The target was a four helix bundle protein from Bacillaceae, with the sequence: MSVKEQYDRGMQEVRAFLKTETTWQDLTIEEFSEYSSLFKSLLLLSELVMREGVYPEEYLKEKLQLIYRSIKRLLF

The starting antibody Fv, numbered sequentially along each chain, was: VH: QVQLVQSGAEVKKPGSSVKVSCKSSGGIFRLLLISWVRQAPGQGLDWMGGIFPGLNVTAYAQKFQGRVTISADIFSNTAYMELNSLTSEDTAVYFCARLVRARNNRYFDVWGQGTTVTVSS VL: QSALTQPPAVSGTPGQRVTISCSGSDSNIGRFAVNWYQQFPGTAPKLLIYSNNKRPSVVPDRFSGSKSGTSASLAISGLQSEDEAEYYCAARDSEEITNVFGGGTQLTVL

Predicted structure:
Amino acid sequence: MSVKEQYDRGMQEVRAFLKTETTWQDLTIEEFSEYSSLFKSLLLLSELVMREGVYPEEYLKEKLQLIYRSIKRLLF
Amino acid sequence: QVQLVQSGAEVKKPGSSVKVSCKSSGGIFRLLLISWVRQAPGQGLDWMGGIFPGLNVTAYAQKFQGRVTISADIFSNTAYMELNSLTSEDTAVYFCARLVRARNNRYFDVWGQGTTVTVSS
Amino acid sequence: QSALTQPPAVSGTPGQRVTISCSGSDSNIGRFAVNWYQQFPGTAPKLLIYSNNKRPSVVPDRFSGSKSGTSASLAISGLQSEDEAEYYCAARDSEEITNVFGGGTQLTVL
Repeated sequence: MSVKEQYDRGMQEVRAFLKTETTWQDLTIEEFSEYSSLFKSLLLLSELVMREGVYPEEYLKEKLQLIYRSIKRLLF
Repeated sequence: QVQLVQSGAEVKKPGSSVKVSCKSSGGIFRLLLISWVRQAPGQGLDWMGGIFPGLNVTAYAQKFQGRVTISADIFSNTAYMELNSLTSEDTAVYFCARLVRARNNRYFDVWGQGTTVTVSS
Repeated sequence: QSALTQPPAVSGTPGQRVTISCSGSDSNIGRFAVNWYQQFPGTAPKLLIYSNNKRPSVVPDRFSGSKSGTSASLAISGLQSEDEAEYYCAARDSEEITNVFGGGTQLTVL
């Protein structure tokens, strides 16, 4: 699976996750910080993917894994 | 409404492994948070780990790290828990359950029926 | 040696009100909501109370929960013979990945 395909699939699932999130008004400081970091990472990765061919595929995959780590901390 | 149905009872020898399945219906499987909880005879509840199938994101309790593998098949709406290097201390009922996220909370609102695993020589 | 401490047994007679205590710490009940599960022999646990004091629609209103500080309590009014079961409290813990469970309380209806 290409990095773009992984990004597109990942973004679909992240959007679905965010639509089910009901805790926006009652975030802990830790949750707020984690959501802030996740949002920054998503914006950065979106920009990097839009610049097709500029960055090594391994670099983009690394950034995608950081997003998944943040999601793990928010889920459980 | 979500329902979870687990595979049948297993009898295993020490040193072997077991893989228990948990099939979901009534929901969007890739968006569920599925956890595994075990209960040894006469004992309380032990969280083992869980999975978010849509991203294949897993988490494991330290007690089980290295021995448990949790996976999911989004095409069959089925989650799996595999426990390796079984000993008699792993004899227990194994449950899958849906984890619900809420304000300052995580709770299990839907449970499978349980799978009895017996480890004996 | 559960992170959440419950009495191992509680008893009552039909019609009475009984309570089951759950004692935790600042890392769990002090920070996070408490949930309660009911388990009959040979069956899966069932969610009884969530988020301290909320009931699923299928749970009768004679079951209620409360939380104060690092402790929580499950109350059962109008005790019935079918309430005889094991009861577990649970809460998220800042030092664990997900729920820590109490050791369980066996309720006997005499």

Every structure here was modelled, and every effect on binding comes from a computed interface score rather than an experiment.

The first step combined heavy V57->R and heavy R106->V, and was predicted to bind far worse than the starting reference. Heavy V57 had rested against target K72 and L75, while heavy R106 had hydrogen bonded to the backbone of target L74 and L75. The variant could not be placed reliably, but putting a positive charge beside a lysine and removing a hydrogen bond donor were both plausible costs.

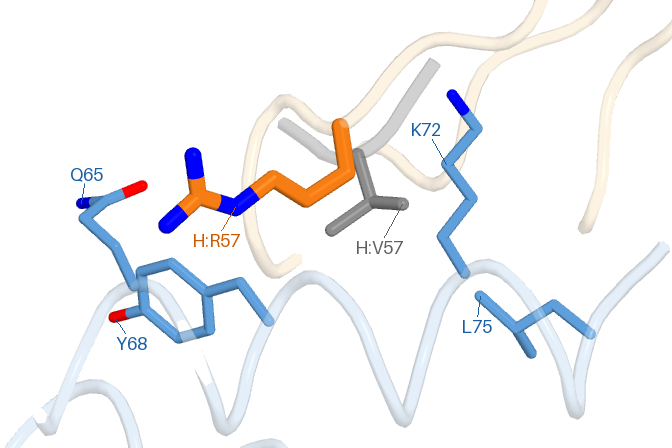
Heavy V57->R overlaid on the earlier pose near target Y68, K72 and L75, with the old side chain gray, the new one orange and target residues blue. These views use one predicted model apiece and draw its polar contacts as dashes; the text goes by what most predictions agree on, which may be fewer bonds.

Heavy T58->S with heavy N104->A made no appreciable difference in silico, so the reference stayed. Both positions had only grazed the target. Now their backbones formed hydrogen bonds, heavy S58 to target K72 and heavy A104 to target E31. Heavy R101 lost its salt bridge to target E21, which may have offset those gains.

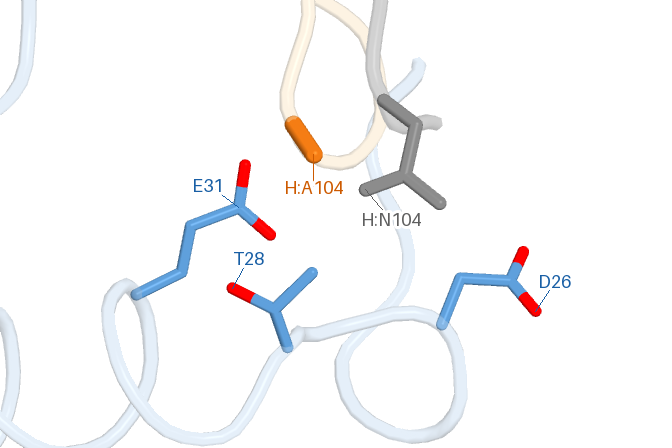
Heavy N104->A near target D26, T28 and E31.

Next came heavy F52->D and heavy G54->F, together predicted to be damaging. Heavy F52 had packed against target F17 and L75, a greasy surface ill suited to aspartate, and heavy G54 had skimmed target E13, where a ring might not fit. With no trustworthy pose for the variant, these remained guesses.

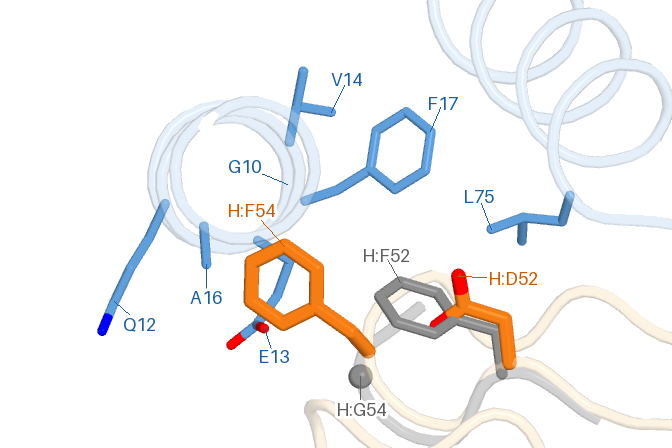
Heavy F52->D and G54->F overlaid on the earlier pose near target E13, F17 and L75.

Heavy F52->Y and heavy V57->I gave a design far superior by the score, and it became the reference. The tyrosine kept the ring's contacts with target F17 and L75. The isoleucine, one carbon larger than valine, still met target K72 and L75 but also reached Y68 and I71. Heavy T58 gained a backbone hydrogen bond to target K72 and heavy R101 a hydrogen bond to target T20, though heavy L55 left target G10. Fuller packing against the helix was a likely contributor, but the two mutations were not tested apart.

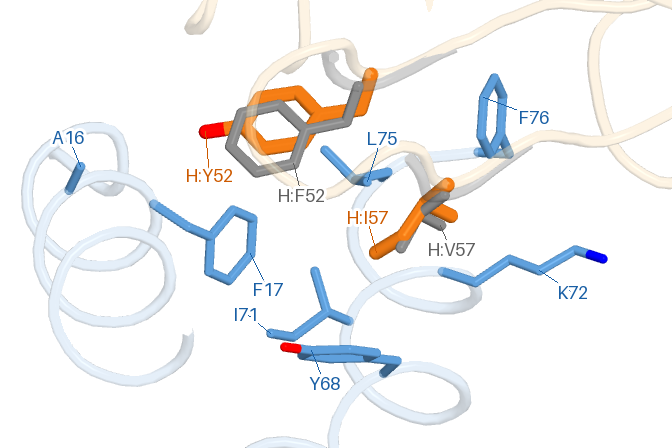
Heavy V57->I and F52->Y among target F17, Y68, I71, K72 and L75.

A step with heavy L33->I, light F32->Y and light T98->K was predicted to bind better, and all three were carried forward. Heavy I33 touched target L75 and F76 just as the leucine had, and light position 98 had no lasting contact before or after. The visible gain was at light 32 in CDR-L1, where the phenylalanine had been idle. The tyrosine packed against target E30 and hydrogen bonded to it, as a hydroxyl can with a carboxylate.

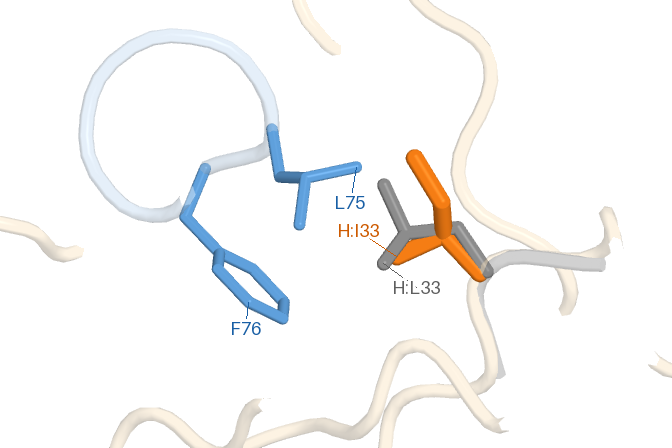
Heavy L33->I beside target L75 and F76.

Heavy A59->I plus heavy R106->Y underperformed the reference by a wide margin in silico. The isoleucine added target K72 to the alanine's contact with F76. The arginine had bonded to the backbone of both target L74 and L75, but the tyrosine held only L74 and shifted its packing from L75 to F76. Despite some gains elsewhere, heavy I57 lost target Y68, and the hydrogen bonds to target T20 and E30 vanished. The new bulk may have unsettled the surrounding fit.

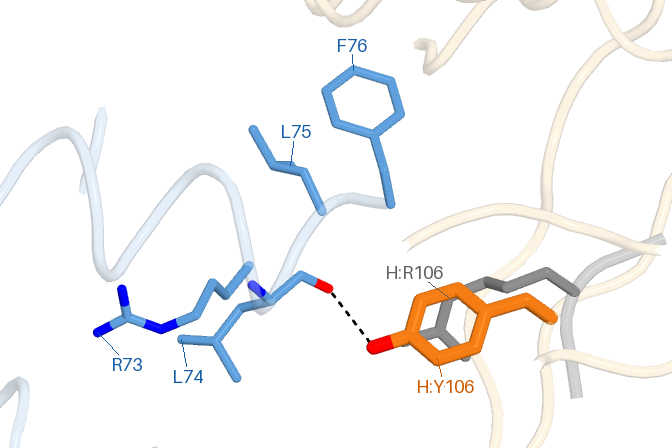
Heavy R106->Y next to target L74, L75 and F76.

With heavy R103->V and light I97->L, the design was predicted to bind worse. Heavy R103, in CDR-H3, had lain along target D26 and T28, holding D26 through a salt bridge and a bond to its backbone. Valine could make neither bond and merely packed against target T23. Light L97 also gave up the isoleucine's contacts with target K72, R73 and F76, so the cost could not be assigned to one mutation.

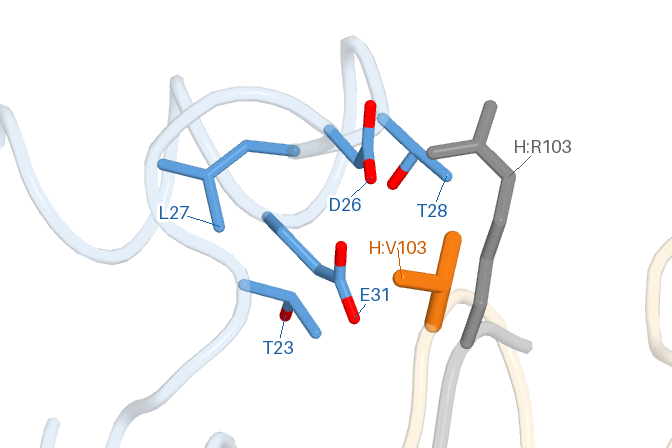
Heavy R103->V near target T23, D26 and T28.

The pairing of heavy Y52->K and heavy R103->H was far inferior by the score. Lysine kept target L75 but lost F17, and histidine, shorter than arginine and mostly neutral, touched target D26 without bonding to it. The pose moved, separating heavy R30 and L55 from target E13 and heavy L31 from target A16. Weakening two anchors at once probably let the antibody slip.

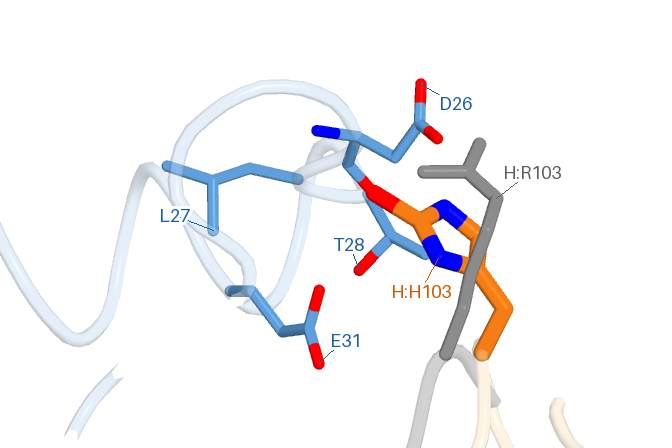
Heavy R103->H near target D26 and T28.

Heavy S35->V, I57->V and T58->D were jointly predicted to be very damaging. Heavy V35, at a previously uninvolved position, just brushed target F76, and heavy V57 retained all four of the isoleucine's partners. Heavy D58, however, lost the backbone hydrogen bond to target K72. The antibody settled differently, giving up its salt bridge to target E13, a contact with target A16 and the packing of heavy Y52 on target F17. Which mutation moved it was unclear.

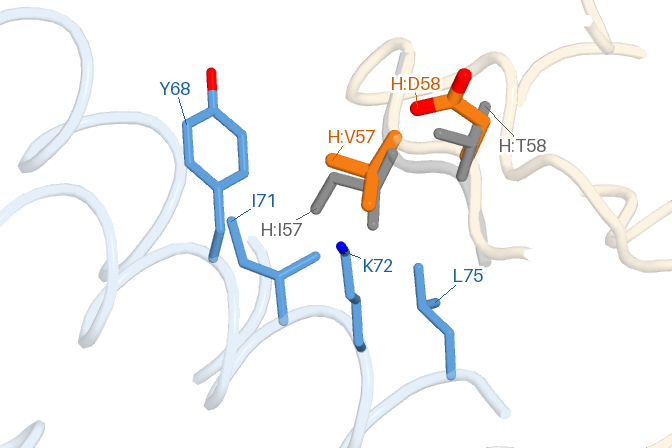
Heavy I57->V and T58->D by target Y68, I71, K72 and L75, with the old binder overlaid on the new pose.

Heavy Y52->N together with heavy R101->E was predicted to bind much worse. Both original residues had covered target F17 and L75. Heavy R101 had also bonded to target T20, Y35 and the L74 backbone, and paired with E21. No dependable pose emerged, but glutamate would be expected to repel that acid, and asparagine offers little surface for hydrophobic packing.

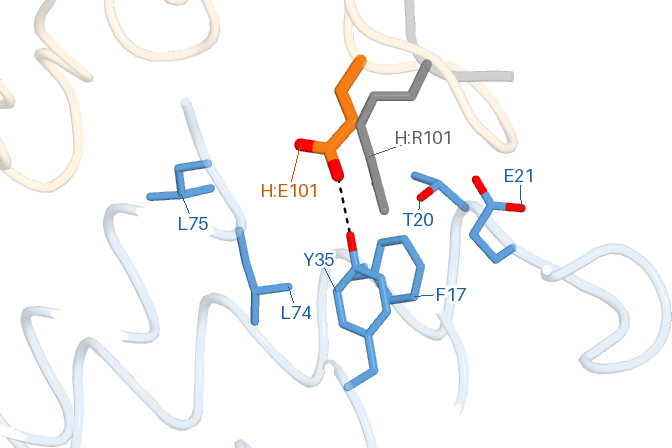
Heavy R101->E among target F17, T20, E21, Y35, L74 and L75.

The combination of heavy N104->G and light I97->A outperformed the reference in silico and replaced it. Where the asparagine had only grazed target T28, the glycine backbone hydrogen bonded to target E31. Heavy L31 gained target T20, while heavy R101 lost its bond to the target L74 backbone. Light A97 shed the isoleucine's packing on target K72, R73 and F76, which suggested that those contacts were dispensable. Alanine at heavy 104 had made the same E31 bond without a net gain, so the contacts only partly explained this result.

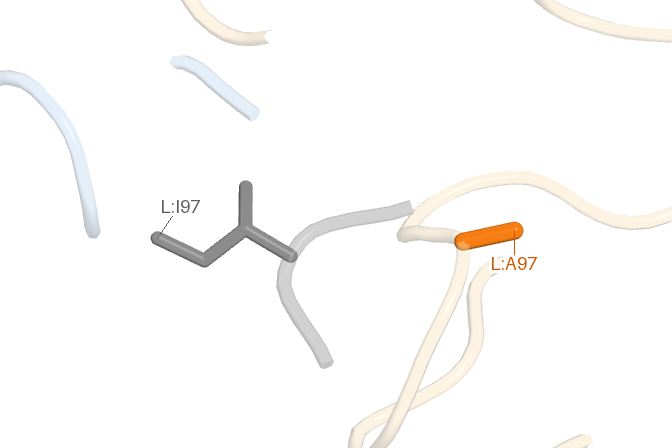
Light I97->A, with the old binder overlaid on the new pose and no target residue close enough to draw.

Heavy Y52->F and light Y32->F, each removing a hydroxyl, proved inferior by the score. Heavy F52 still packed against target F17 and L75, whereas light F32 lost both its hydrogen bond and its packing with target E30. That pointed to the light chain hydroxyl, although a contribution from heavy 52 could not be excluded.

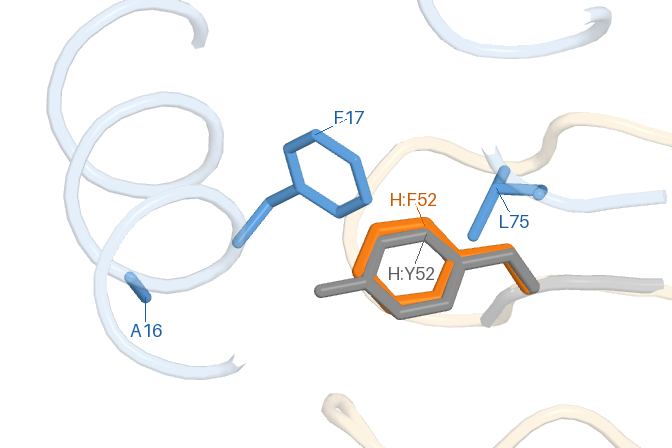
Heavy Y52->F beside target A16, F17 and L75.

Heavy G54->S, heavy I57->V and light E95->S fell far short of the reference in silico. Heavy S54 turned a glancing contact with target E13 into a hydrogen bond, and light 95 stayed out of the interface. Heavy V57 no longer reached target I71, heavy L31 came away from target A16 and T20, and heavy R101 lost its bond to T20. The new contacts apparently could not make up for the looser fit.

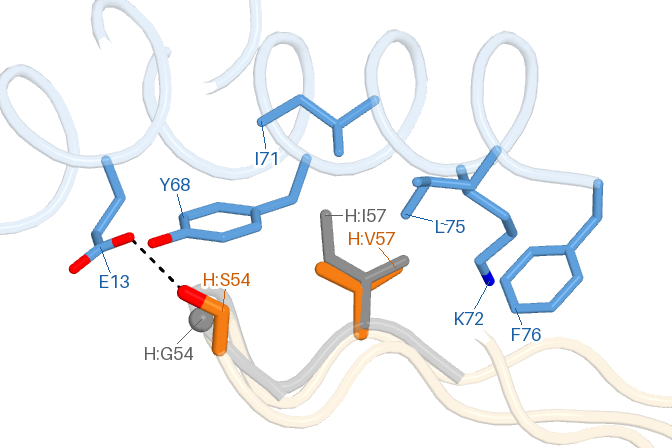
Heavy I57->V and G54->S near target E13, Y68, I71, K72 and L75.

Mutating heavy I51->L, heavy R103->G and light R92->Y was predicted to be damaging. Heavy 51 remained at the fringe of target F76. Heavy G103 traded the arginine's hold on target D26 and T28 for backbone bonds to E21 and T23, and heavy Y52 lost target F17. Light R92 had hydrogen bonded to the backbone of target R73 and F76, but tyrosine only skimmed F76. The replacements seemed a poor exchange for two well-connected arginines.

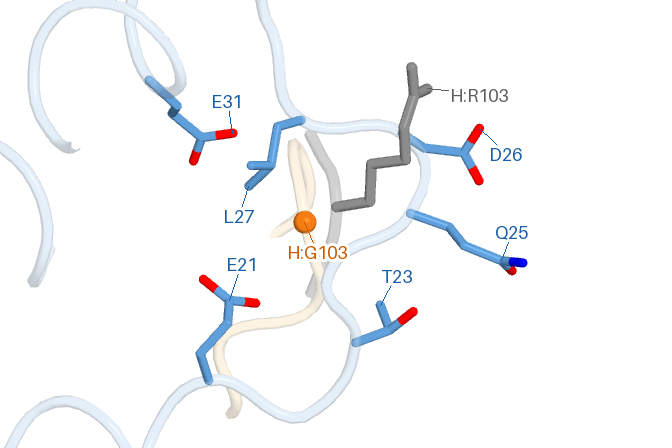
Heavy R103->G near target E21, T23 and D26, with the old binder overlaid on the new pose.

For heavy I57->V with light K98->I, the prediction was much worse binding. Light I98 packed against target F76, which the lysine had scarcely reached. Heavy V57 again lost target I71, heavy L55 exchanged target V14 and Y68 for F17, and heavy L31 left target A16. All three returns to valine had scored far lower, implicating heavy 57, though each came with other mutations.

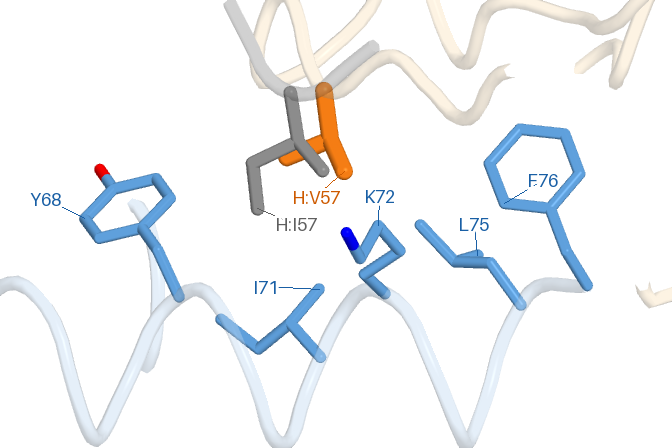
Heavy I57->V against target Y68, I71, K72 and L75.

The best design was therefore the reference set by heavy N104->G and light I97->A. It also carried heavy L33->I, F52->Y and V57->I, and light F32->Y and T98->K. It had a confidently modelled interface and was predicted to bind far better than the start.

Its sequence was: VH: QVQLVQSGAEVKKPGSSVKVSCKSSGGIFRLLIISWVRQAPGQGLDWMGGIYPGLNITAYAQKFQGRVTISADIFSNTAYMELNSLTSEDTAVYFCARLVRARGNRYFDVWGQGTTVTVSS VL: QSALTQPPAVSGTPGQRVTISCSGSDSNIGRYAVNWYQQFPGTAPKLLIYSNNKRPSVVPDRFSGSKSGTSASLAISGLQSEDEAEYYCAARDSEEAKNVFGGGTQLTVL

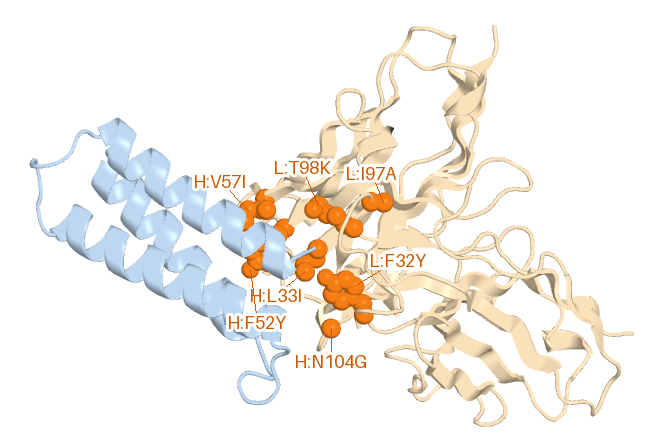
The final complex, with the target pale blue, the binder pale orange and side chains that differ from the start as orange spheres.

The predictions favored close hydrophobic cover of target F17, Y68, I71, L75 and F76. That meant an aromatic ring at heavy 52, preferably tyrosine, and isoleucine at heavy 57, supported by heavy I33, L55 and A59. Around this core, they favored arginines at heavy 30, 101 and 103 facing target E13, E21 and D26, and a tyrosine at light 32 for target E30. Heavy R106 and light R92 supplied hydrogen bonds to the backbone at the target's C-terminal end, and a small residue at heavy 104 accompanied a backbone bond to target E31.

With the caveat that every mutation was tested in company, the changes to avoid were replacing the ring at heavy 52 with a small polar or charged side chain, putting valine or arginine at heavy 57, and swapping out the arginines at heavy 101, 103 and 106 or light 92. New contacts at the edge were no guarantee of a better prediction when the established ones loosened.